# Mutational analysis of a nanobody against a GntR C-terminal domain-containing protein

The surface covered by the nanobody was mostly helical and drew on two stretches of the target, a GntR C-terminal domain-containing protein from *Anaerovibrio*. It combined leucine, isoleucine and alanine side chains with polar and charged ones, many of them acidic. All structures and binding outcomes described here were computed rather than measured.

Target sequence: MELFDYDMDRAEQHARNNQERQRQENLMHDLKNLLNDETFRRFLWYVLSLCKVMDKSMDVNPVIMAFREGQRDIGIHIMQEVMTAAPEAYEIMRAEHTKQAEEEAETLKMMIKEAILHE

Starting nanobody sequence: EVQLAESGGGLVEPGGSLRLSCAASGRGVTIYKMGWGRQAPGKQRELVATILSSGSTDYVDSVKGRFTISRDNAKNTVYLQMNSLKPEDTAVYYCNAKYASKNAINSESWGQGTQVTVSS

A model of the two together, with the target as the first chain:
Amino acid sequence: MELFDYDMDRAEQHARNNQERQRQENLMHDLKNLLNDETFRRFLWYVLSLCKVMDKSMDVNPVIMAFREGQRDIGIHIMQEVMTAAPEAYEIMRAEHTKQAEEEAETLKMMIKEAILHE
Amino acid sequence: EVQLAESGGGLVEPGGSLRLSCAASGRGVTIYKMGWGRQAPGKQRELVATILSSGSTDYVDSVKGRFTISRDNAKNTVYLQMNSLKPEDTAVYYCNAKYASKNAINSESWGQGTQVTVSS
Repeated sequence: MELFDYDMDRAEQHARNNQERQRQENLMHDLKNLLNDETFRRFLWYVLSLCKVMDKSMDVNPVIMAFREGQRDIGIHIMQEVMTAAPEAYEIMRAEHTKQAEEEAETLKMMIKEAILHE
Repeated sequence: EVQLAESGGGLVEPGGSLRLSCAASGRGVTIYKMGWGRQAPGKQRELVATILSSGSTDYVDSVKGRFTISRDNAKNTVYLQMNSLKPEDTAVYYCNAKYASKNAINSESWGQGTQVTVSS
């Protein structure tokens, strides 16, 4: 005969709920700290781009569409956690990405000019 | 760290107009939001208009339809066009910038302020 104590099951559920709450608080604390680091923000933007958060999920191949929706679901979850930690994080990372893209374009122009001069 | 240079304040009659400007500068920073706050005597400073680097704008209800914030695409400069001015708009107006740096995601700078007085 299996006997499950109803009070023991409730106590276990409360303990597990408390552990999960603590885990989430620790994650949020760590994420807040990491978001202060520009290098982490650049890496996070790259991860979000792999997850297709900024892209539309349109494709003529149904298998590829389903795969891209799975990537997007993970990216949306990450973005939700990031926005909880720093509500303006998306706008910040977009502005940083735009600035970096402009700097890279200018650097490329200068590298091309120099290569031409040394031929 | 961001430095802010404001101009354009002054004395104007009710119903008149003024245009404030603010140039932002700083190395190693990315400014993602600029705006204007104001502080009337005996009151707390309030943000009245903001603009994101994307161009999106936001206003408090008391200035909607009368004030327009805009930015110069090339210069980290914002403007506040203030039309239909009322005596209750009298305040010191401060430029505001929010920016990220190497070690901080949410930094903020305020300018020295420019006086706007609306009086008959």

In the starting model, the nanobody's first two binding loops, CDR1 and CDR2, lay along the target helix spanning Glu88 to Lys99. CDR3 touched that helix and also reached the target segment from Leu35 to Arg41. Each mutant was built on, and compared with, the working design, meaning the best design up to that point.

## Loop backbones and the Glu91 contact

V29S+K102N was expected to weaken the complex with the target. Binder Val29 had formed a backbone hydrogen bond to target Lys99, and binder Lys102 had paired its backbone with that of target Glu38. Neither bond obviously required the original side chain, and the mutant could not be placed reliably, so the contacts left the loss unexplained.

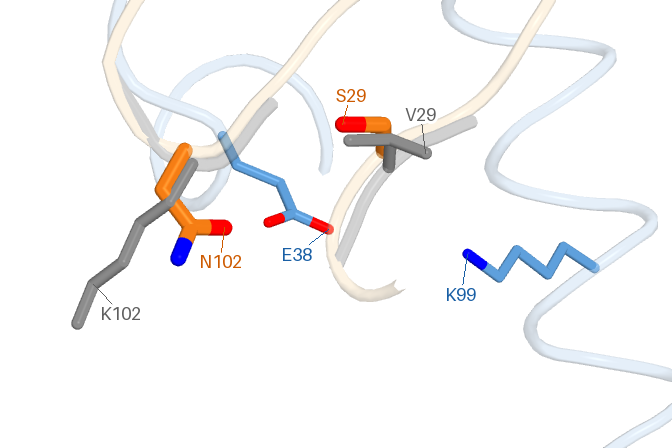
V29S+K102N near target Lys99 and Glu38, with old side chains in gray, new ones in orange and target residues in blue. Each close-up shows one of several predicted models, with close polar atoms joined by dashes; only those that persist from model to model count as bonds in the text.

The L52R+N103R substitutions sharply reduced predicted affinity. Binder Leu52 had rested against target Glu91, while binder Asn103 only grazed target Asn36. An arginine beside a glutamate was chemically reasonable, but no dependable model of the complex emerged to show what either arginine did.

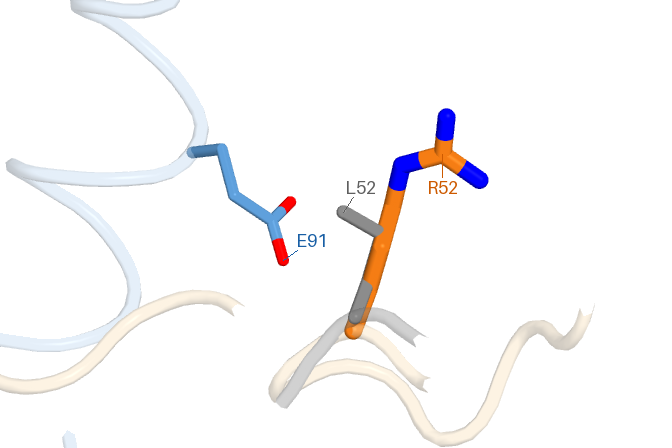
L52R beside target Glu91.

Once S54N+I105N+N106W was introduced, the modelled interaction weakened greatly. Binder Ser54 and Asn106 had been peripheral, whereas Ile105 had nestled among target Leu35, Asn36, Arg41, Ala89 and Ile92. The mutant's placement was uncertain. A polar amide in that largely hydrophobic patch was a plausible cause, although the bulky tryptophan could also have contributed.

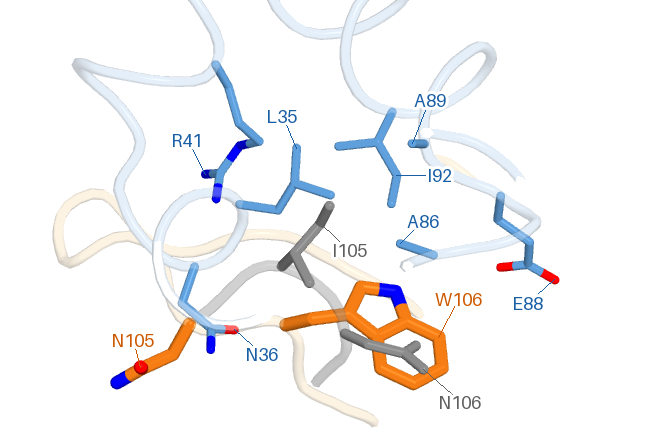
I105N+N106W laid onto the earlier design's pose, with target residues including Leu35, Asn36, Glu88 and Ile92.

With S54N+N103M included, the binder was predicted to underperform the working design. Binder Ser54 had made only glancing contact with target Glu91 and Arg94, as had binder Asn103 with target Asn36. These marginal contacts did not account for the decline, and the new ones could not be established.

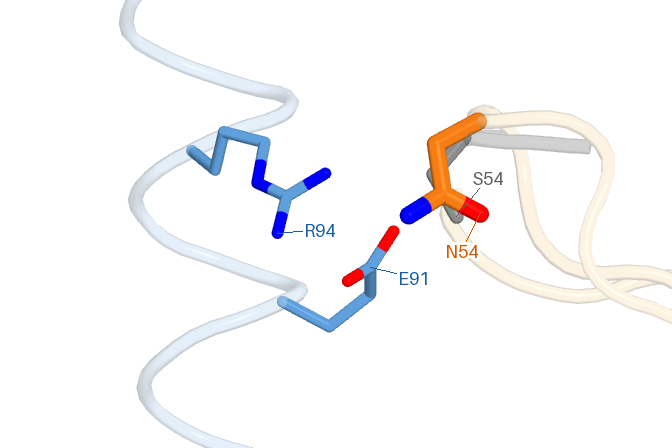
S54N laid onto the earlier design's pose, near target Glu91 and Arg94.

S53F+N103D weakened predicted binding. Phenylalanine lacked the hydroxyl with which binder Ser53 had hydrogen-bonded to target Glu91, and aspartate added negative charge near an already acidic surface. Either might have been costly, but there was no trustworthy structure to distinguish them.

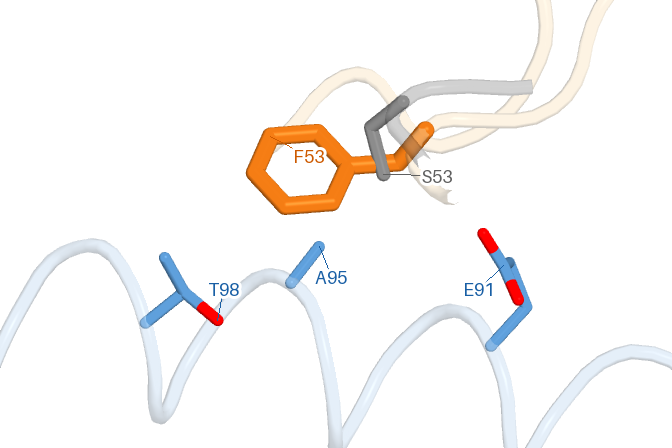
S53F with target Glu91, Ala95 and Thr98.

V29T+A104P was expected to weaken the complex severely. Binder Ala104 had shared a backbone-to-backbone hydrogen bond with target Asn36. Proline lacks an amide hydrogen and restricts backbone geometry, so it may have disrupted that pairing. The mutant had no well-defined binding position, and an effect of threonine near target Lys99 could not be excluded.

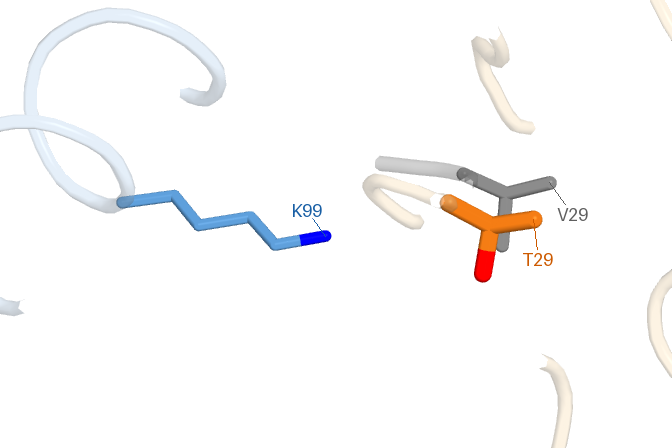
V29T laid onto the earlier design's pose, beside target Lys99.

The L52R+A104R substitutions enhanced predicted affinity, and this mutant replaced the starting sequence as the working design. Binder Arg52 still lay against target Glu91 and now formed a salt bridge with it, as suits a long side chain with a positive tip. Binder Arg104 kept the backbone pairing with target Asn36. The salt bridge was a likely contributor, though neither mutation was tested alone, and the contrast with L52R+N103R showed that the accompanying change mattered.

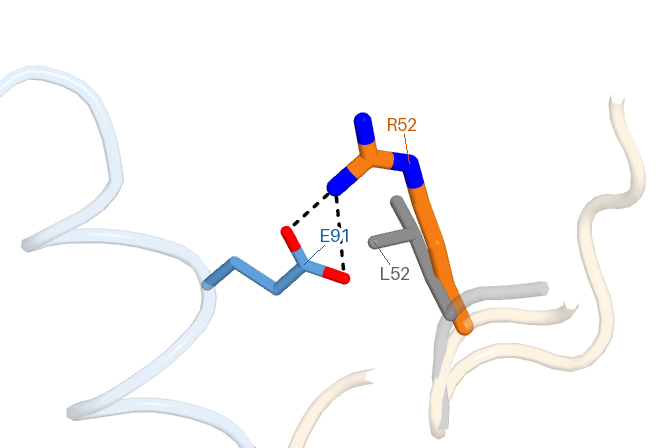
L52R and target Glu91.

## CDR3 and the Lys99 edge

Once R52Y+I105F was introduced, the computed interaction became much weaker. Tyrosine removed the charge that binder Arg52 had offered target Glu91. Phenylalanine put a large, rigid ring where binder Ile105 had fitted against target Leu35 and Ile92. Both lost charge pairing and crowding were possible, although the mutant could not be positioned with confidence.

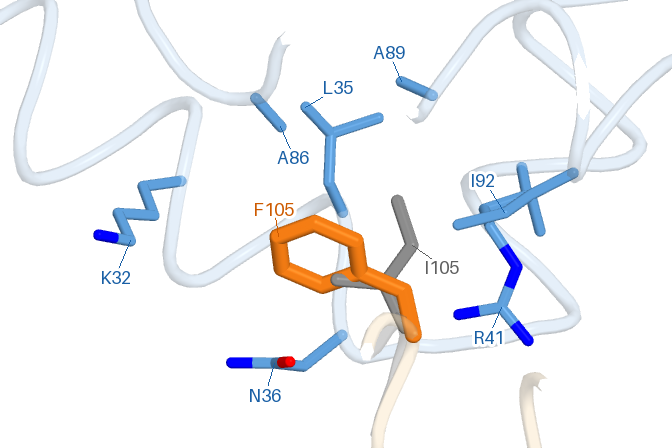
I105F among target residues including Leu35, Asn36, Arg41, Ala89 and Ile92.

With V29S+S101T+N106S included, the binder was predicted to outbind the working design, and all three mutations were carried forward. Binder Ser29 and Thr101 preserved the backbone hydrogen bonds to target Lys99 and Arg41, respectively. Binder Asn106 had brushed target Ile92, whereas Ser106 made no consistent contact. No new interaction explained the gain, but V29S, previously part of an unfavorable pair, was evidently tolerated here.

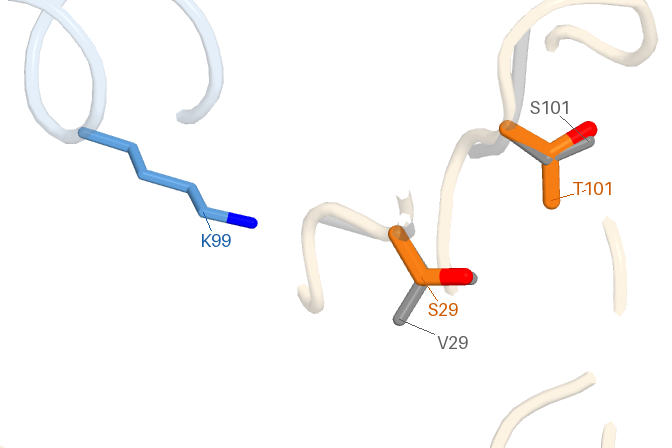
V29S+S101T, shown with target Lys99.

S29D+A100E greatly weakened predicted binding. Binder Ser29 had bonded through its backbone to target Lys99, and binder Ala100 had sat at the fringe of target Arg41, Ile92 and Glu96. No reliable complex was obtained. Despite the basic residues nearby, the added carboxylates may have been repelled by the acidic helix, particularly by target Glu96.

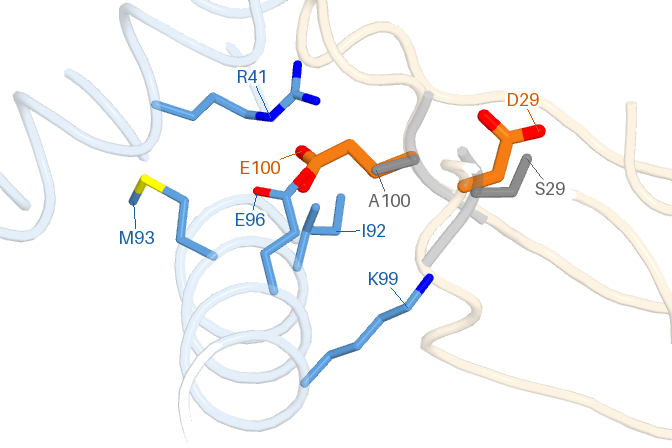
S29D+A100E laid onto the earlier design's pose, with target Arg41, Ile92, Met93, Glu96 and Lys99.

S29E+N103K+I105S was expected to weaken the complex substantially. Binder Glu29 kept the backbone bond to target Lys99, and binder Lys103 gained a salt bridge with target Asp37. Binder Ser105 added a hydrogen bond to target Asn36, and binder Ser54 gained a backbone bond to target Glu91. However, all the packing supplied by Ile105 disappeared, as did the binder's Arg52 salt bridge and its Thr30 contact with target Lys99. The new polar bonds apparently could not compensate for these losses.

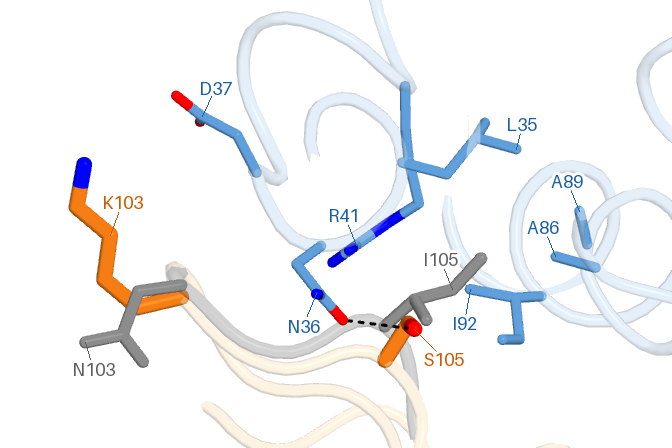
N103K+I105S with target residues including Leu35, Asn36, Asp37 and Ile92.

## The acidic helix and the hydrophobic patch

The T30I+Y32S substitutions reduced predicted affinity. Binder Thr30 had touched target Ala95, Glu96 and Lys99, but isoleucine retained only Glu96. Shrinking binder Tyr32 to serine preserved contact with target Ile92 while removing its packing and hydrogen bond with Glu88. The backbone bond from binder Ser29 was also lost. Binder Ala100, Ile105 and Ser106 gained contacts with target Ile92, Ala86 and Glu88, respectively, but these seemingly did not offset the reduced coverage by CDR1.

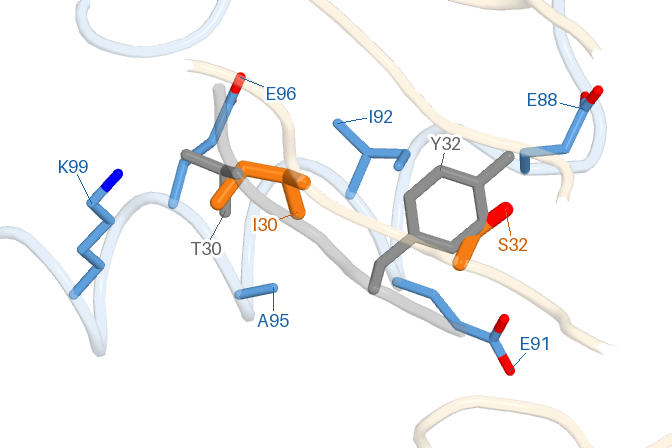
T30I+Y32S with target Glu88, Glu91, Ile92, Ala95, Glu96 and Lys99.

Once A100S+I105L was introduced, the modelled interaction strengthened, and the mutant became the working design. Binder Ser100 hydrogen-bonded to target Glu96, which alanine had scarcely reached. A small hydroxyl plausibly suited that carboxylate better than the glutamate tried earlier. Binder Leu105 touched fewer residues than isoleucine had, but retained packing with target Leu35 and Ile92 and the backbone bond to Asn36. The gain could not be assigned to either mutation alone.

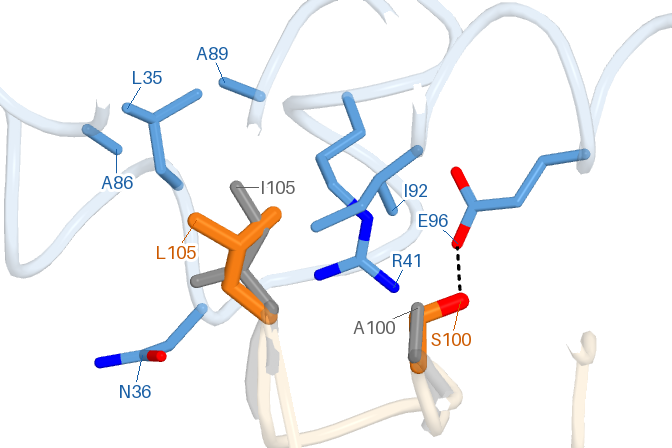
A100S+I105L with target residues including Leu35, Asn36, Ile92 and Glu96.

With Y32D+R52K+L105G included, the binder was predicted to fall far short of the working design. Binder Tyr32 had lain across target Glu88, Glu91 and Ile92, a setting likely to repel aspartate. Glycine removed the side chain facing target Leu35 and Ile92, while lysine kept the charge facing Glu91 but shortened its reach. Without a credible bound arrangement, these explanations remained tentative.

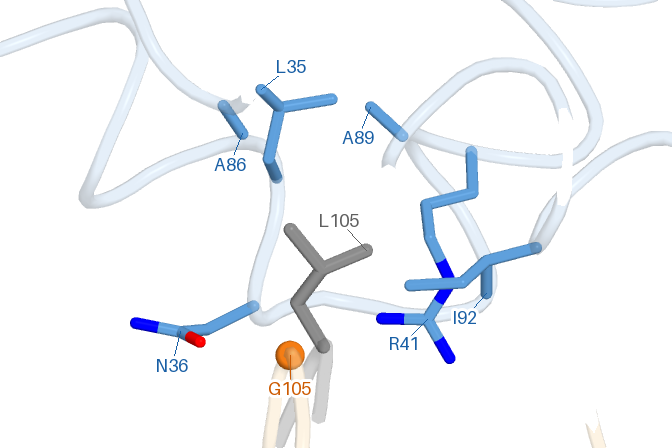
L105G laid onto the earlier design's pose, among target residues including Leu35, Asn36 and Ile92.

T101R+L105N weakened predicted binding by a wide margin. Binder Thr101 had made a backbone hydrogen bond to target Arg41, so arginine there may have brought like charges together. Asparagine at binder position 105 again offered a polar group to the hydrophobic patch. The mutant's own contacts could not be resolved.

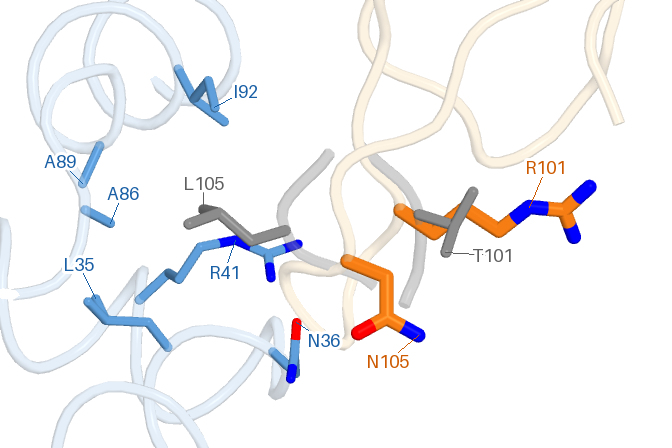
T101R+L105N laid onto the earlier design's pose, with target residues including Leu35, Arg41 and Ile92.

Y32R+R52N was expected to leave the complex much weaker. Binder Arg32 covered target Glu88, Glu91 and Ile92 as tyrosine had, and formed a salt bridge with Glu91, but lost the hydrogen bond to Glu88. Binder Asn52 offered target Glu91 only a hydrogen bond, and binder Ser106 came into contact with target Glu88. Relocating the salt bridge thus appeared to be a poor substitute for having tyrosine and arginine in their previous places.

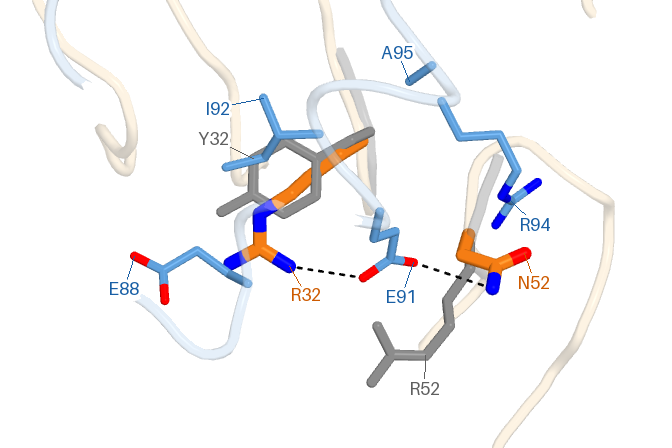
Y32R+R52N with target Glu88, Glu91, Ile92, Arg94 and Ala95.

## The interface as a whole

The best design overall carried V29S+L52R+A100S+S101T+A104R+I105L+N106S. It was predicted to bind far better than the starting nanobody, with moderate confidence in the modelled interface.

Final nanobody sequence: EVQLAESGGGLVEPGGSLRLSCAASGRGSTIYKMGWGRQAPGKQRELVATIRSSGSTDYVDSVKGRFTISRDNAKNTVYLQMNSLKPEDTAVYYCNAKYSTKNRLSSESWGQGTQVTVSS

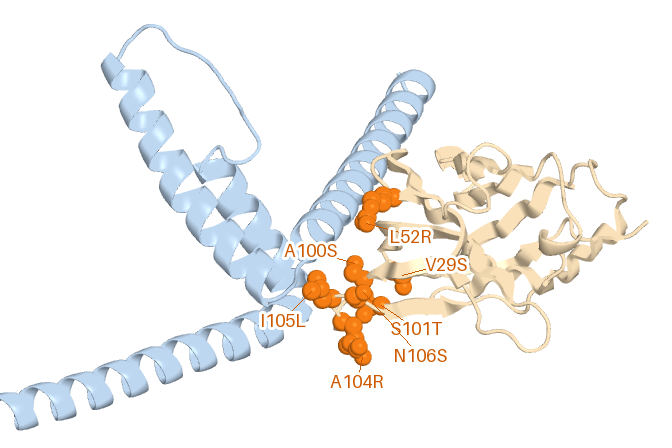
The whole final complex, with the target in pale blue, the binder in pale orange and side chains that differ from the start as orange spheres.

The predictions favored an aliphatic side chain, leucine or isoleucine, at binder position 105, set against target Leu35 and Ile92. Along the acidic helix they favored positive charges and hydrogen-bond donors in specific places: binder Arg52 for target Glu91, binder Tyr32 and Lys98 for target Glu88, and binder Ser100 for target Glu96. The binder's Tyr32 ring and Thr30 supplied further packing. Backbone hydrogen bonds from binder positions 29, 101, 102 and 104 to target Lys99, Arg41, Glu38 and Asn36 completed the interface, with serine, threonine, lysine and arginine at those binder positions.

The predictions disfavored mutants with a polar residue, glycine or phenylalanine at binder position 105, acidic residues at 29 or 100, proline at 104, or replacements for Tyr32, Arg52 or Asn103. Because every mutant combined several changes, these were patterns rather than isolated effects. Overall, the models favored adding polar contacts to the acidic helix while keeping the hydrophobic packing and backbone pairing intact.